# Fitting a minibinder to a PilZ domain protein

The target is a PilZ domain-containing protein from Desulfocurvibacter africanus. Its binding site spans strands and loops, mixing nonpolar side chains with serine and several arginines.

Target sequence: MVVGKERRRAYRISVPELRVRVAGYEYDFKAWDLSILGIGFMYGANPFRLAQILRLDLLEHSGIIVSGVDAIVSRMGAGVVGCAFLRLQASQQSAVEALVLRMQAEHIAQTGA

Starting binder, 76 residues: ERIYKIKANGQDIEIPESNLRIIVEYVERQEKRQNRISKKEGISEAEFKKYLKDDLGFYEDEIDFFLEALKVYRSQ

This is the structural model for those sequences.
Amino acid sequence: MVVGKERRRAYRISVPELRVRVAGYEYDFKAWDLSILGIGFMYGANPFRLAQILRLDLLEHSGIIVSGVDAIVSRMGAGVVGCAFLRLQASQQSAVEALVLRMQAEHIAQTGA
Amino acid sequence: ERIYKIKANGQDIEIPESNLRIIVEYVERQEKRQNRISKKEGISEAEFKKYLKDDLGFYEDEIDFFLEALKVYRSQ
Repeated sequence: MVVGKERRRAYRISVPELRVRVAGYEYDFKAWDLSILGIGFMYGANPFRLAQILRLDLLEHSGIIVSGVDAIVSRMGAGVVGCAFLRLQASQQSAVEALVLRMQAEHIAQTGA
Repeated sequence: ERIYKIKANGQDIEIPESNLRIIVEYVERQEKRQNRISKKEGISEAEFKKYLKDDLGFYEDEIDFFLEALKVYRSQ
């Protein structure tokens, strides 16, 4: 909880250890960044377009963490597709929030603070 | 299904009406949230853009895309 910063921006964190599975594709894309509002992932040959609606699973090497997230492609460039999460169900919303907090905590721990 | 053309960040994008409505609904939901937080209605586009950027952390190209979609939908 960011108690002392009620107007805090939704921050994006780098999450190279995560993968993004896109419905209809055979392989998992390497994640780029994550926030409570969306996720970016990396692609080799660009099969995606702006305004495309995707269904995403978020994965860590231990398995699927968040499944069935509807998202829209909101930006593309430099080998990265950026997606905004659409209408999350309550359980999906909670899972994304928990994931963001855990990744933030792990990032802080790695820096030795 | 009707196809709309949107120009965002120098890119021409063709978008089906159903996808456009989904985007517009999403953007309007953020607009409603901002109105509630600011305790006023009828905020300027500049104020809404600032909210999307500063409070929600969207990138400039995302904001441009969202606002153009909204503009196209509302002007039909």

All structures here are models, and every effect on binding is a computed prediction, not a measurement. Each mutant is built from the running best and compared with it, beginning with the starting binder. Edited residues are always the binder's, and the partners they contact are the target's.

## Helices 2 and 3 against Leu37 and Ser74

Phe58, in a binder loop, rests on the target's Leu37, while Phe65 in helix 3 covers Ala51 and Ser74. Is binding impaired by F58Y with F65N?

Prediction: Yes, severely. Tyr58 still meets Leu37, but Asn65 trades the ring's packing for a hydrogen bond to the Ser74 backbone. That may be poor compensation, although the tyrosine could share the blame.

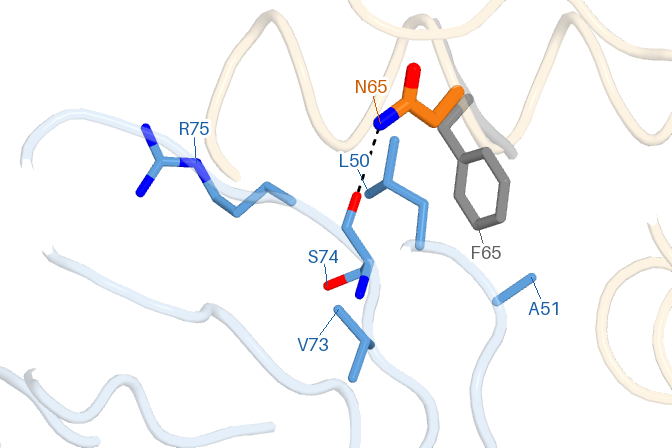
F65N beside target Leu50, Ala51 and Ser74, with the old side chain gray, the new one orange and target residues blue. Here and below, any dashes link polar atoms that lie close in one sampled model; the text follows the consensus of the predictions, so the two can differ.

Asp61 in helix 3 forms a salt bridge with the target's Arg75, and Phe65 covers Ala51 and Ser74. What do D61N and F65R mean for target engagement?

Prediction: Probably much weaker engagement. No reliable bound arrangement emerges. Removing an acid and adding a positive charge plausibly clashes with this arginine-rich surface.

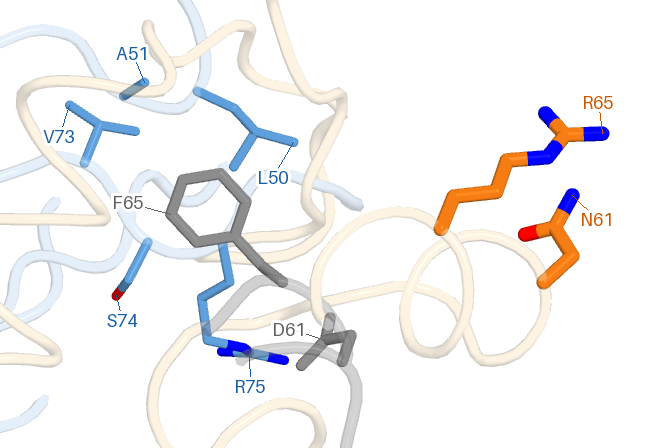
F65R and D61N near target Ala51, Ser74 and Arg75, with the mutant overlaid on the earlier pose.

Ile15 in strand 2 touches the target's Ala51, and Leu56 in helix 2 touches Leu37. Do I15L and L56I improve complementarity?

Prediction: No, binding worsens sharply. Both contacts survive and Ile56 also reaches Ala10, but binder Ile23 leaves Ala51. The contacts hardly explain so large a drop, though isoleucine's branching near the backbone may suit helix 2 less well.

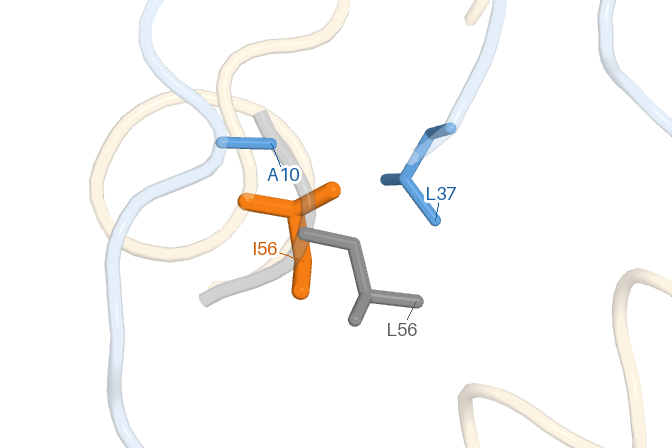
L56I beside target Ala10 and Leu37.

Gln34 in helix 1 has no lasting partner, while Phe65 lies on the target's Ala51 and Ser74. Is binding impaired by Q34L with F65L?

Prediction: Not at all; it's enhanced, and this mutant becomes the running best. Leu65 keeps only Ser74, and Leu34 stays clear of the target. Binder Phe58 moves from Leu37 to Ala84, Arg29 settles against target Arg87, and Tyr59 loses its hydrogen bond to target Asp33. The binder may sit better overall, but neither edit can be credited alone.

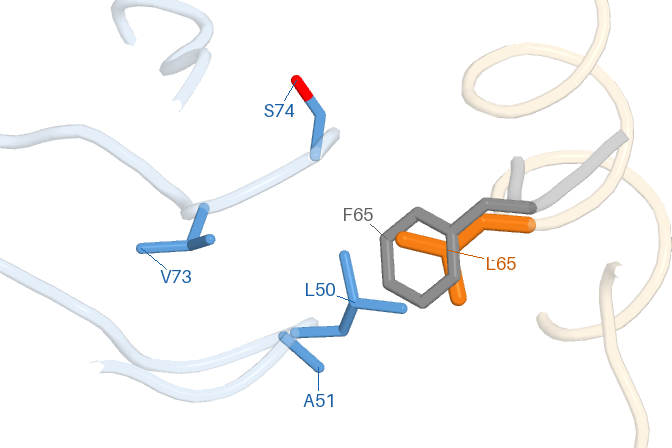
F65L near target Leu50, Ala51 and Ser74.

## Helices 1 and 3 across the target's strands

Tyr26 in helix 1 leans on the target's Leu86, and Phe66 in helix 3 on Ser74. How do Y26K and F66M affect engagement?

Prediction: Probably far weaker engagement. The model cannot place the binder with confidence. Both edits swap a rigid ring for a flexible chain, and lysine brings charge to a nonpolar patch.

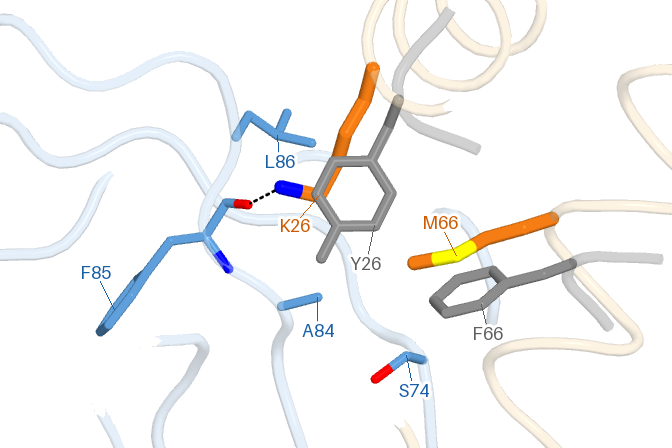
Y26K and F66M near target Ser74, Ala84 and Leu86.

Leu56 contacts the target's Leu37, and Leu65 contacts Ser74. Does L56I with L65R improve the fit?

Prediction: No, binding is much worse, and the docking is uncertain. Arginine may be unwelcome so near target Arg75, but L56I also appeared in an earlier setback, so both remain suspects.

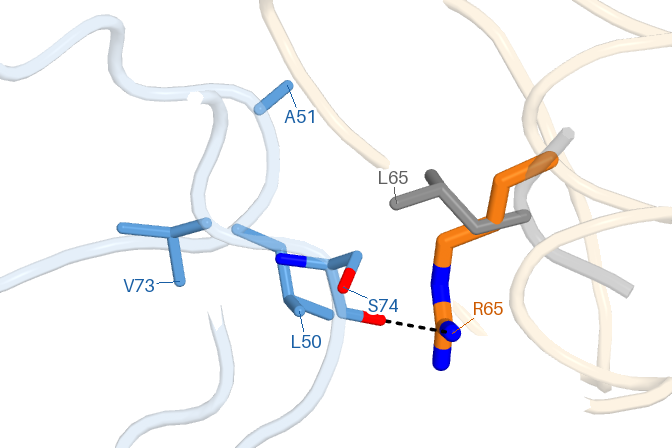
L65R near target Leu50, Ala51 and Ser74.

Loop residue Tyr59 lies against the target's Arg12 and Arg75. Glu62 in helix 3 pairs with Arg12, hydrogen-bonds to Ser74 and presses on Ser74 and Arg75. Is binding impaired by Y59V with E62L?

Prediction: Yes, heavily. Val59 meets Leu50 and Arg75, and Leu62 meets Ala51 and Ser74, while binder helix 1 loses contacts with Ala51 and Leu86. Without glutamate's polar links and tyrosine's broad ring, the binder probably slips.

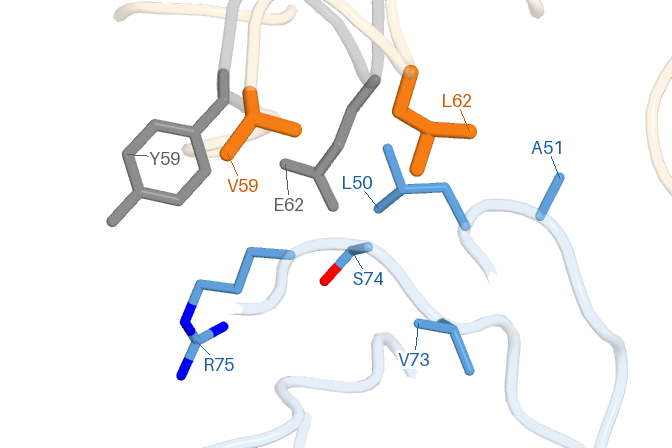
E62L and Y59V near target Leu50, Ser74 and Arg75, with the old binder overlaid on the new pose.

Ile13 in strand 2 touches the target's Leu50, while Ala69 in helix 3 makes no consistent contact. What follows for engagement from I13V and A69V?

Prediction: Probably stronger engagement, so both edits join the running best. Val13 keeps Leu50, and Val69 gains no steady partner. The contacts don't explain the gain; better packing within the binder is one possibility.

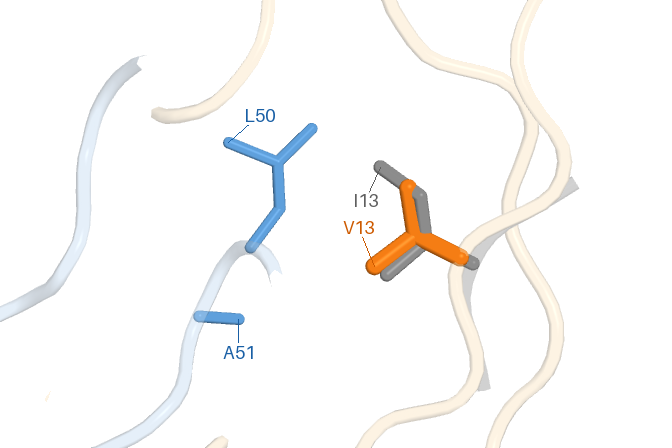
I13V beside target Leu50 and Ala51.

Tyr26 now spans the target's Ile72 and Leu86, and Asp54 in helix 2 makes a backbone hydrogen bond with Arg9. Do Y26P and D54F improve complementarity?

Prediction: No, binding deteriorates greatly, with no trustworthy complex. Proline removes the ring and probably distorts helix 1, while phenylalanine takes away an acid beside the target's basic loop.

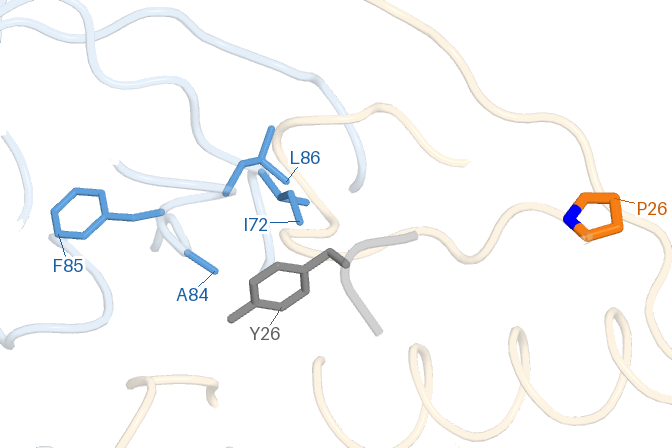
Y26P near target Ile72, Ala84 and Leu86, with the mutant overlaid on the earlier pose.

## The aromatic side chains and their neighbors

Phe58 sits against the target's Leu37 and Ala84, and Phe66 against Ser74. Is binding impaired by F58N with F66H?

Prediction: Yes, badly. His66 keeps Ser74, but Asn58 only grazes Arg12, and binder Tyr26 leaves Ile72 and Leu86. New contacts, including binder Tyr59's restored hydrogen bond to Asp33, apparently cannot replace the lost nonpolar packing.

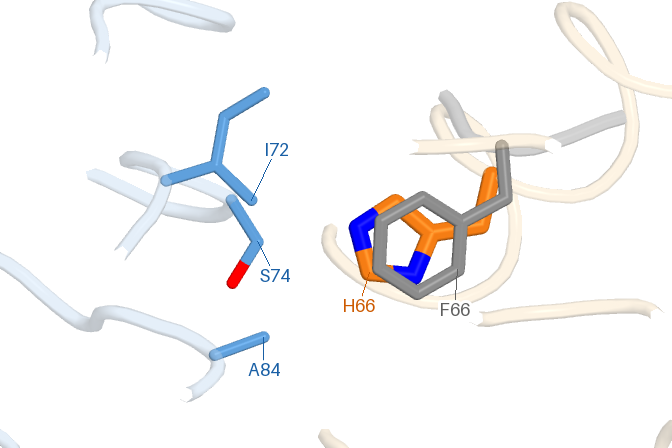
F66H near target Ile72, Ser74 and Ala84.

Tyr26 covers the target's Ile72 and Leu86, and Tyr59 rests on Arg12 and Arg75. What is the consequence of Y26L and Y59D for engagement?

Prediction: Probably weaker engagement. Leu26 merely brushes Ala84, Phe85 and Leu86, and binder Phe58 loses Ala84. Asp59 forms a salt bridge with Arg75 while binder Asp61 loses its own, so the new acid seems only to replace an existing interaction.

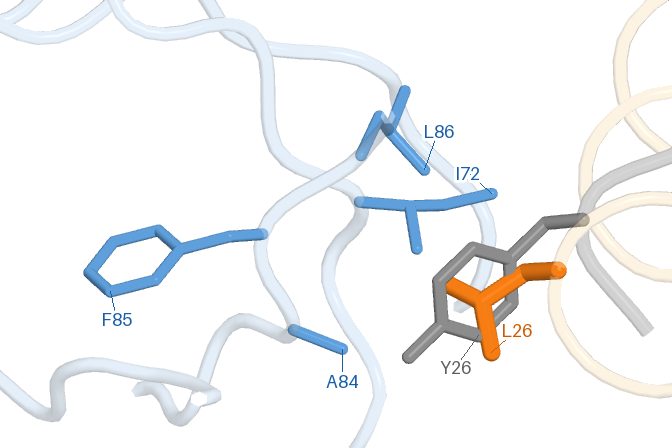
Y26L near target Ile72, Ala84, Phe85 and Leu86.

Asn19 in helix 1 hydrogen-bonds to the target's Ala51 backbone and touches Ile53. Glu62 bonds to Ser74 and lies along Arg75. Do N19K and E62L improve the fit?

Prediction: No, binding falls steeply. The binder shifts, with Lys19 keeping only Ile53 and Leu62 meeting Ala51 and Ser74. Salt bridges appear with target Glu6 and Arg8, but binder Val13, Ile15 and Ile23 leave the Leu50–Ala51 patch. The lost hydrogen bonds may have held the binder in register.

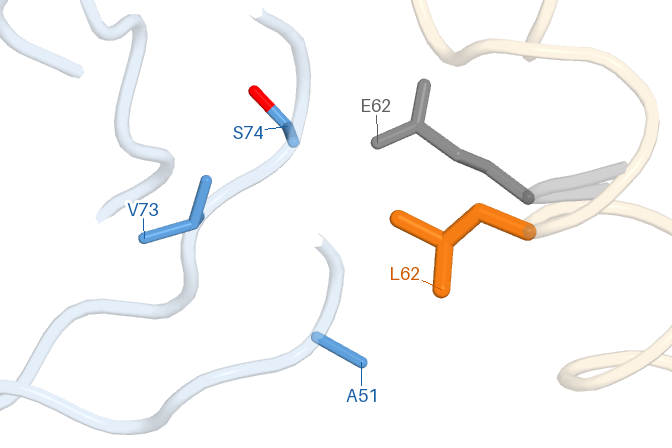
E62L near target Ala51, Val73 and Ser74, with the old binder overlaid on the new pose.

## Around Leu50 and Ile53

Val13 touches the target's Leu50, and Leu65 touches Ser74. Is binding impaired by restoring the starting residues with V13I and L65F?

Prediction: No, it's about the same, and the running best stays. Ile13 keeps Leu50, while Phe65 reaches Leu50, Ala51 and Ser74. Binder Tyr26 adds Ala84 and Tyr59 bonds to Asp33, to no clear benefit. This hints that Leu34 and Val69 matter to the earlier gains, unless the two reversions offset each other.

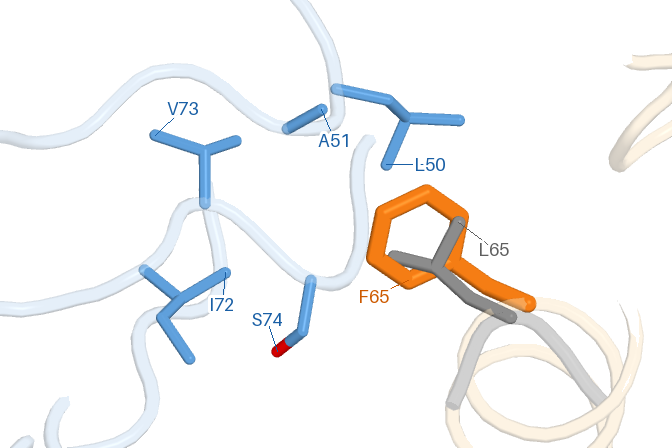
L65F near target Leu50, Ala51 and Ser74.

Val13 rests on the target's Leu50, and Val69 has no regular partner. How does engagement respond to V13I with V69S?

Prediction: Probably much weaker engagement. Ile13 retains Leu50 and Ser69 stays off the target, but binder Tyr26 loses Ile72. Since the previous mutant tolerates Ile13, serine is the likelier cause, perhaps by loosening the binder's own packing.

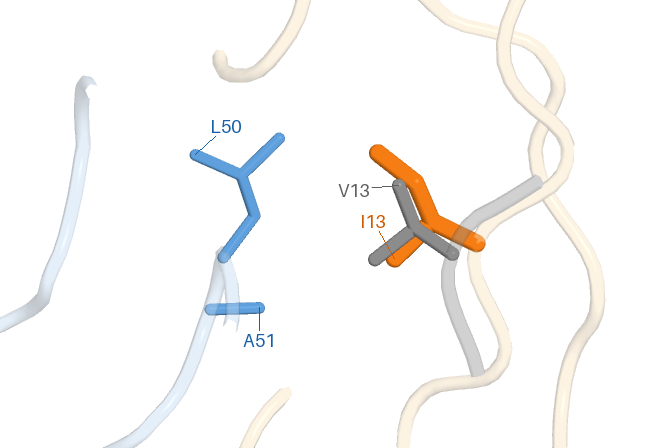
V13I beside target Leu50 and Ala51.

In helix 1, Ile22 contacts the target's Ile53 and Leu86, and binder Ile37 just skims Val3. Do I22Q and I37H improve complementarity?

Prediction: No, binding is essentially unchanged, and neither edit is kept. His37 has no steady contact. Gln22 gives up Ile53, keeps Leu86 and hydrogen-bonds to Arg87, while binder Arg29 bonds to the Leu86 backbone. These polar gains may balance the lost packing.

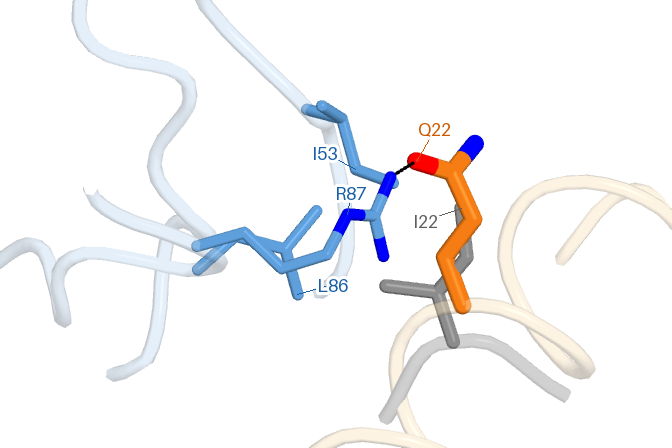
I22Q beside target Ile53, Leu86 and Arg87.

## The Ala51 backbone and the Ser74 strand

Asn19 bonds to the target's Ala51 backbone beside Ile53, and Tyr26 covers Ile72 and Leu86. Is binding impaired by N19F with Y26I?

Prediction: Yes, drastically, and no convincing placement is found. Phenylalanine's side chain cannot make that hydrogen bond, and isoleucine probably lacks tyrosine's reach.

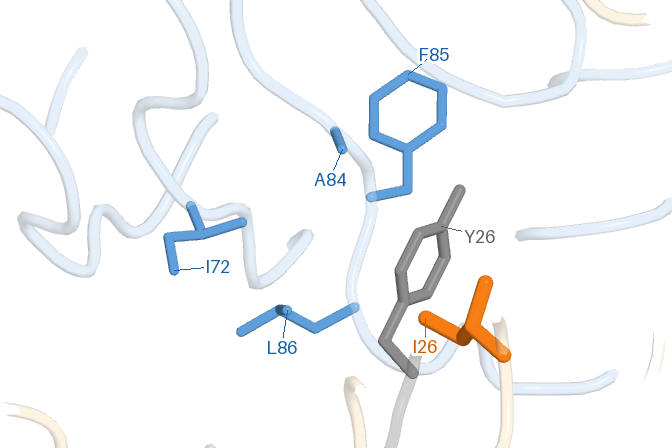
Y26I near target Ile72, Ala84 and Leu86.

Glu62 hydrogen-bonds to the target's Ser74 and touches Arg75, while Phe66 sits on Ser74. What do E62M and F66S do to engagement?

Prediction: Probably far weaker engagement. Met62 lies on Ile72, Ser74 and Ala84 without the hydrogen bond, and Ser66 loses steady contact. Binder Leu65 gains Ala51, but Ile22, Tyr26 and Leu56 each lose a nonpolar partner, suggesting that disruption at helix 3 spreads across the interface.

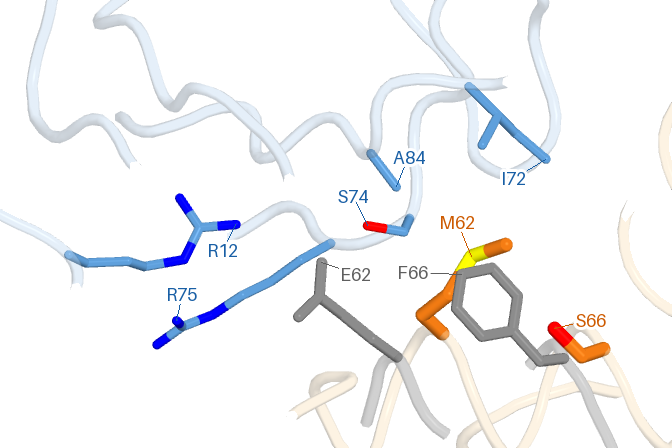
E62M and F66S near target Ile72, Ser74, Arg75 and Ala84.

Asn19 and Glu62 hydrogen-bond to the target's Ala51 backbone and Ser74, respectively. Do N19V and E62L improve the fit?

Prediction: No, binding worsens greatly, and the model offers no dependable docking. Neither new side chain can hydrogen-bond, which probably leaves polar groups on the target unsatisfied.

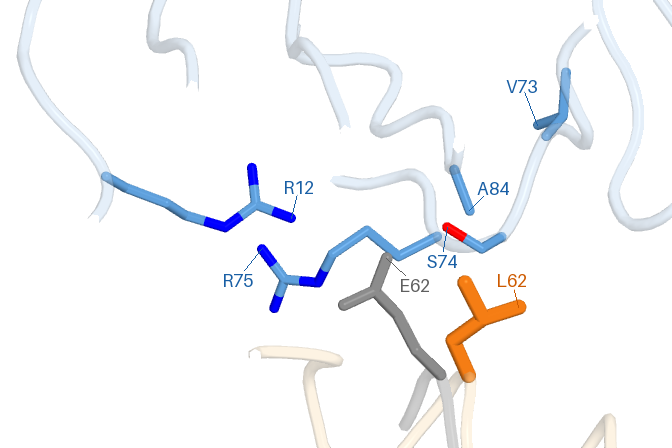
E62L near target Arg12, Ser74 and Arg75, with the mutant overlaid on the earlier pose.

## What this target wants

The best design overall carries I13V, Q34L, F65L and A69V. It is predicted to bind far better than the start, with a confidently modeled interface.

Final sequence: ERIYKIKANGQDVEIPESNLRIIVEYVERQEKRLNRISKKEGISEAEFKKYLKDDLGFYEDEIDLFLEVLKVYRSQ

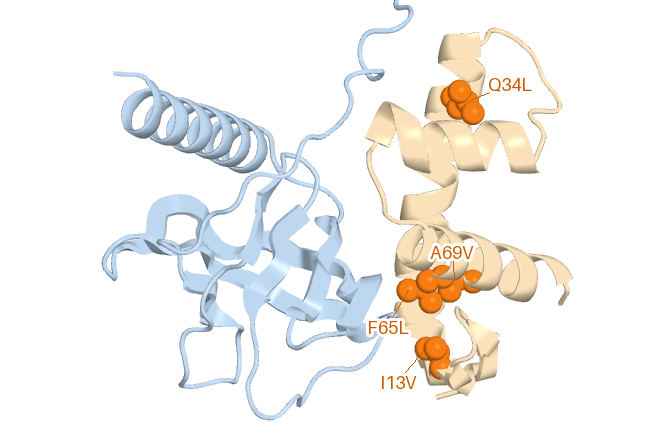
The final complex, with the target pale blue, the binder pale orange and side chains that differ from the start as orange spheres.

The predictions favor nonpolar packing held in place by well-positioned polar groups. Because edits come in pairs, each preference is an inference.

On the polar side, they favor binder Asn19 at the target's Ala51 backbone, Glu62 at Ser74, and Asp61 and Tyr59 at Arg75. Binder Asp54 and Asp55 add backbone hydrogen bonds with target Arg9.

For packing, they favor binder Tyr26 over target Ile72 and Leu86, Phe58 and Leu56 at Leu37, and Phe66 at Ser74. Binder Val13, Ile15 and Ile23 cover the target's Leu50–Ala51 patch. There appears to be room for valine or isoleucine at binder position 13, leucine or phenylalanine at 65, and isoleucine or glutamine at 22. Leu34 and Val69 are worth keeping despite having no steady target contact.

The predictions argue against nonpolar replacements for Asn19 or Glu62, removing the binder's interface rings at 26, 58, 59 or 66, and placing isoleucine at 56, asparagine or arginine at 65, or serine at 69.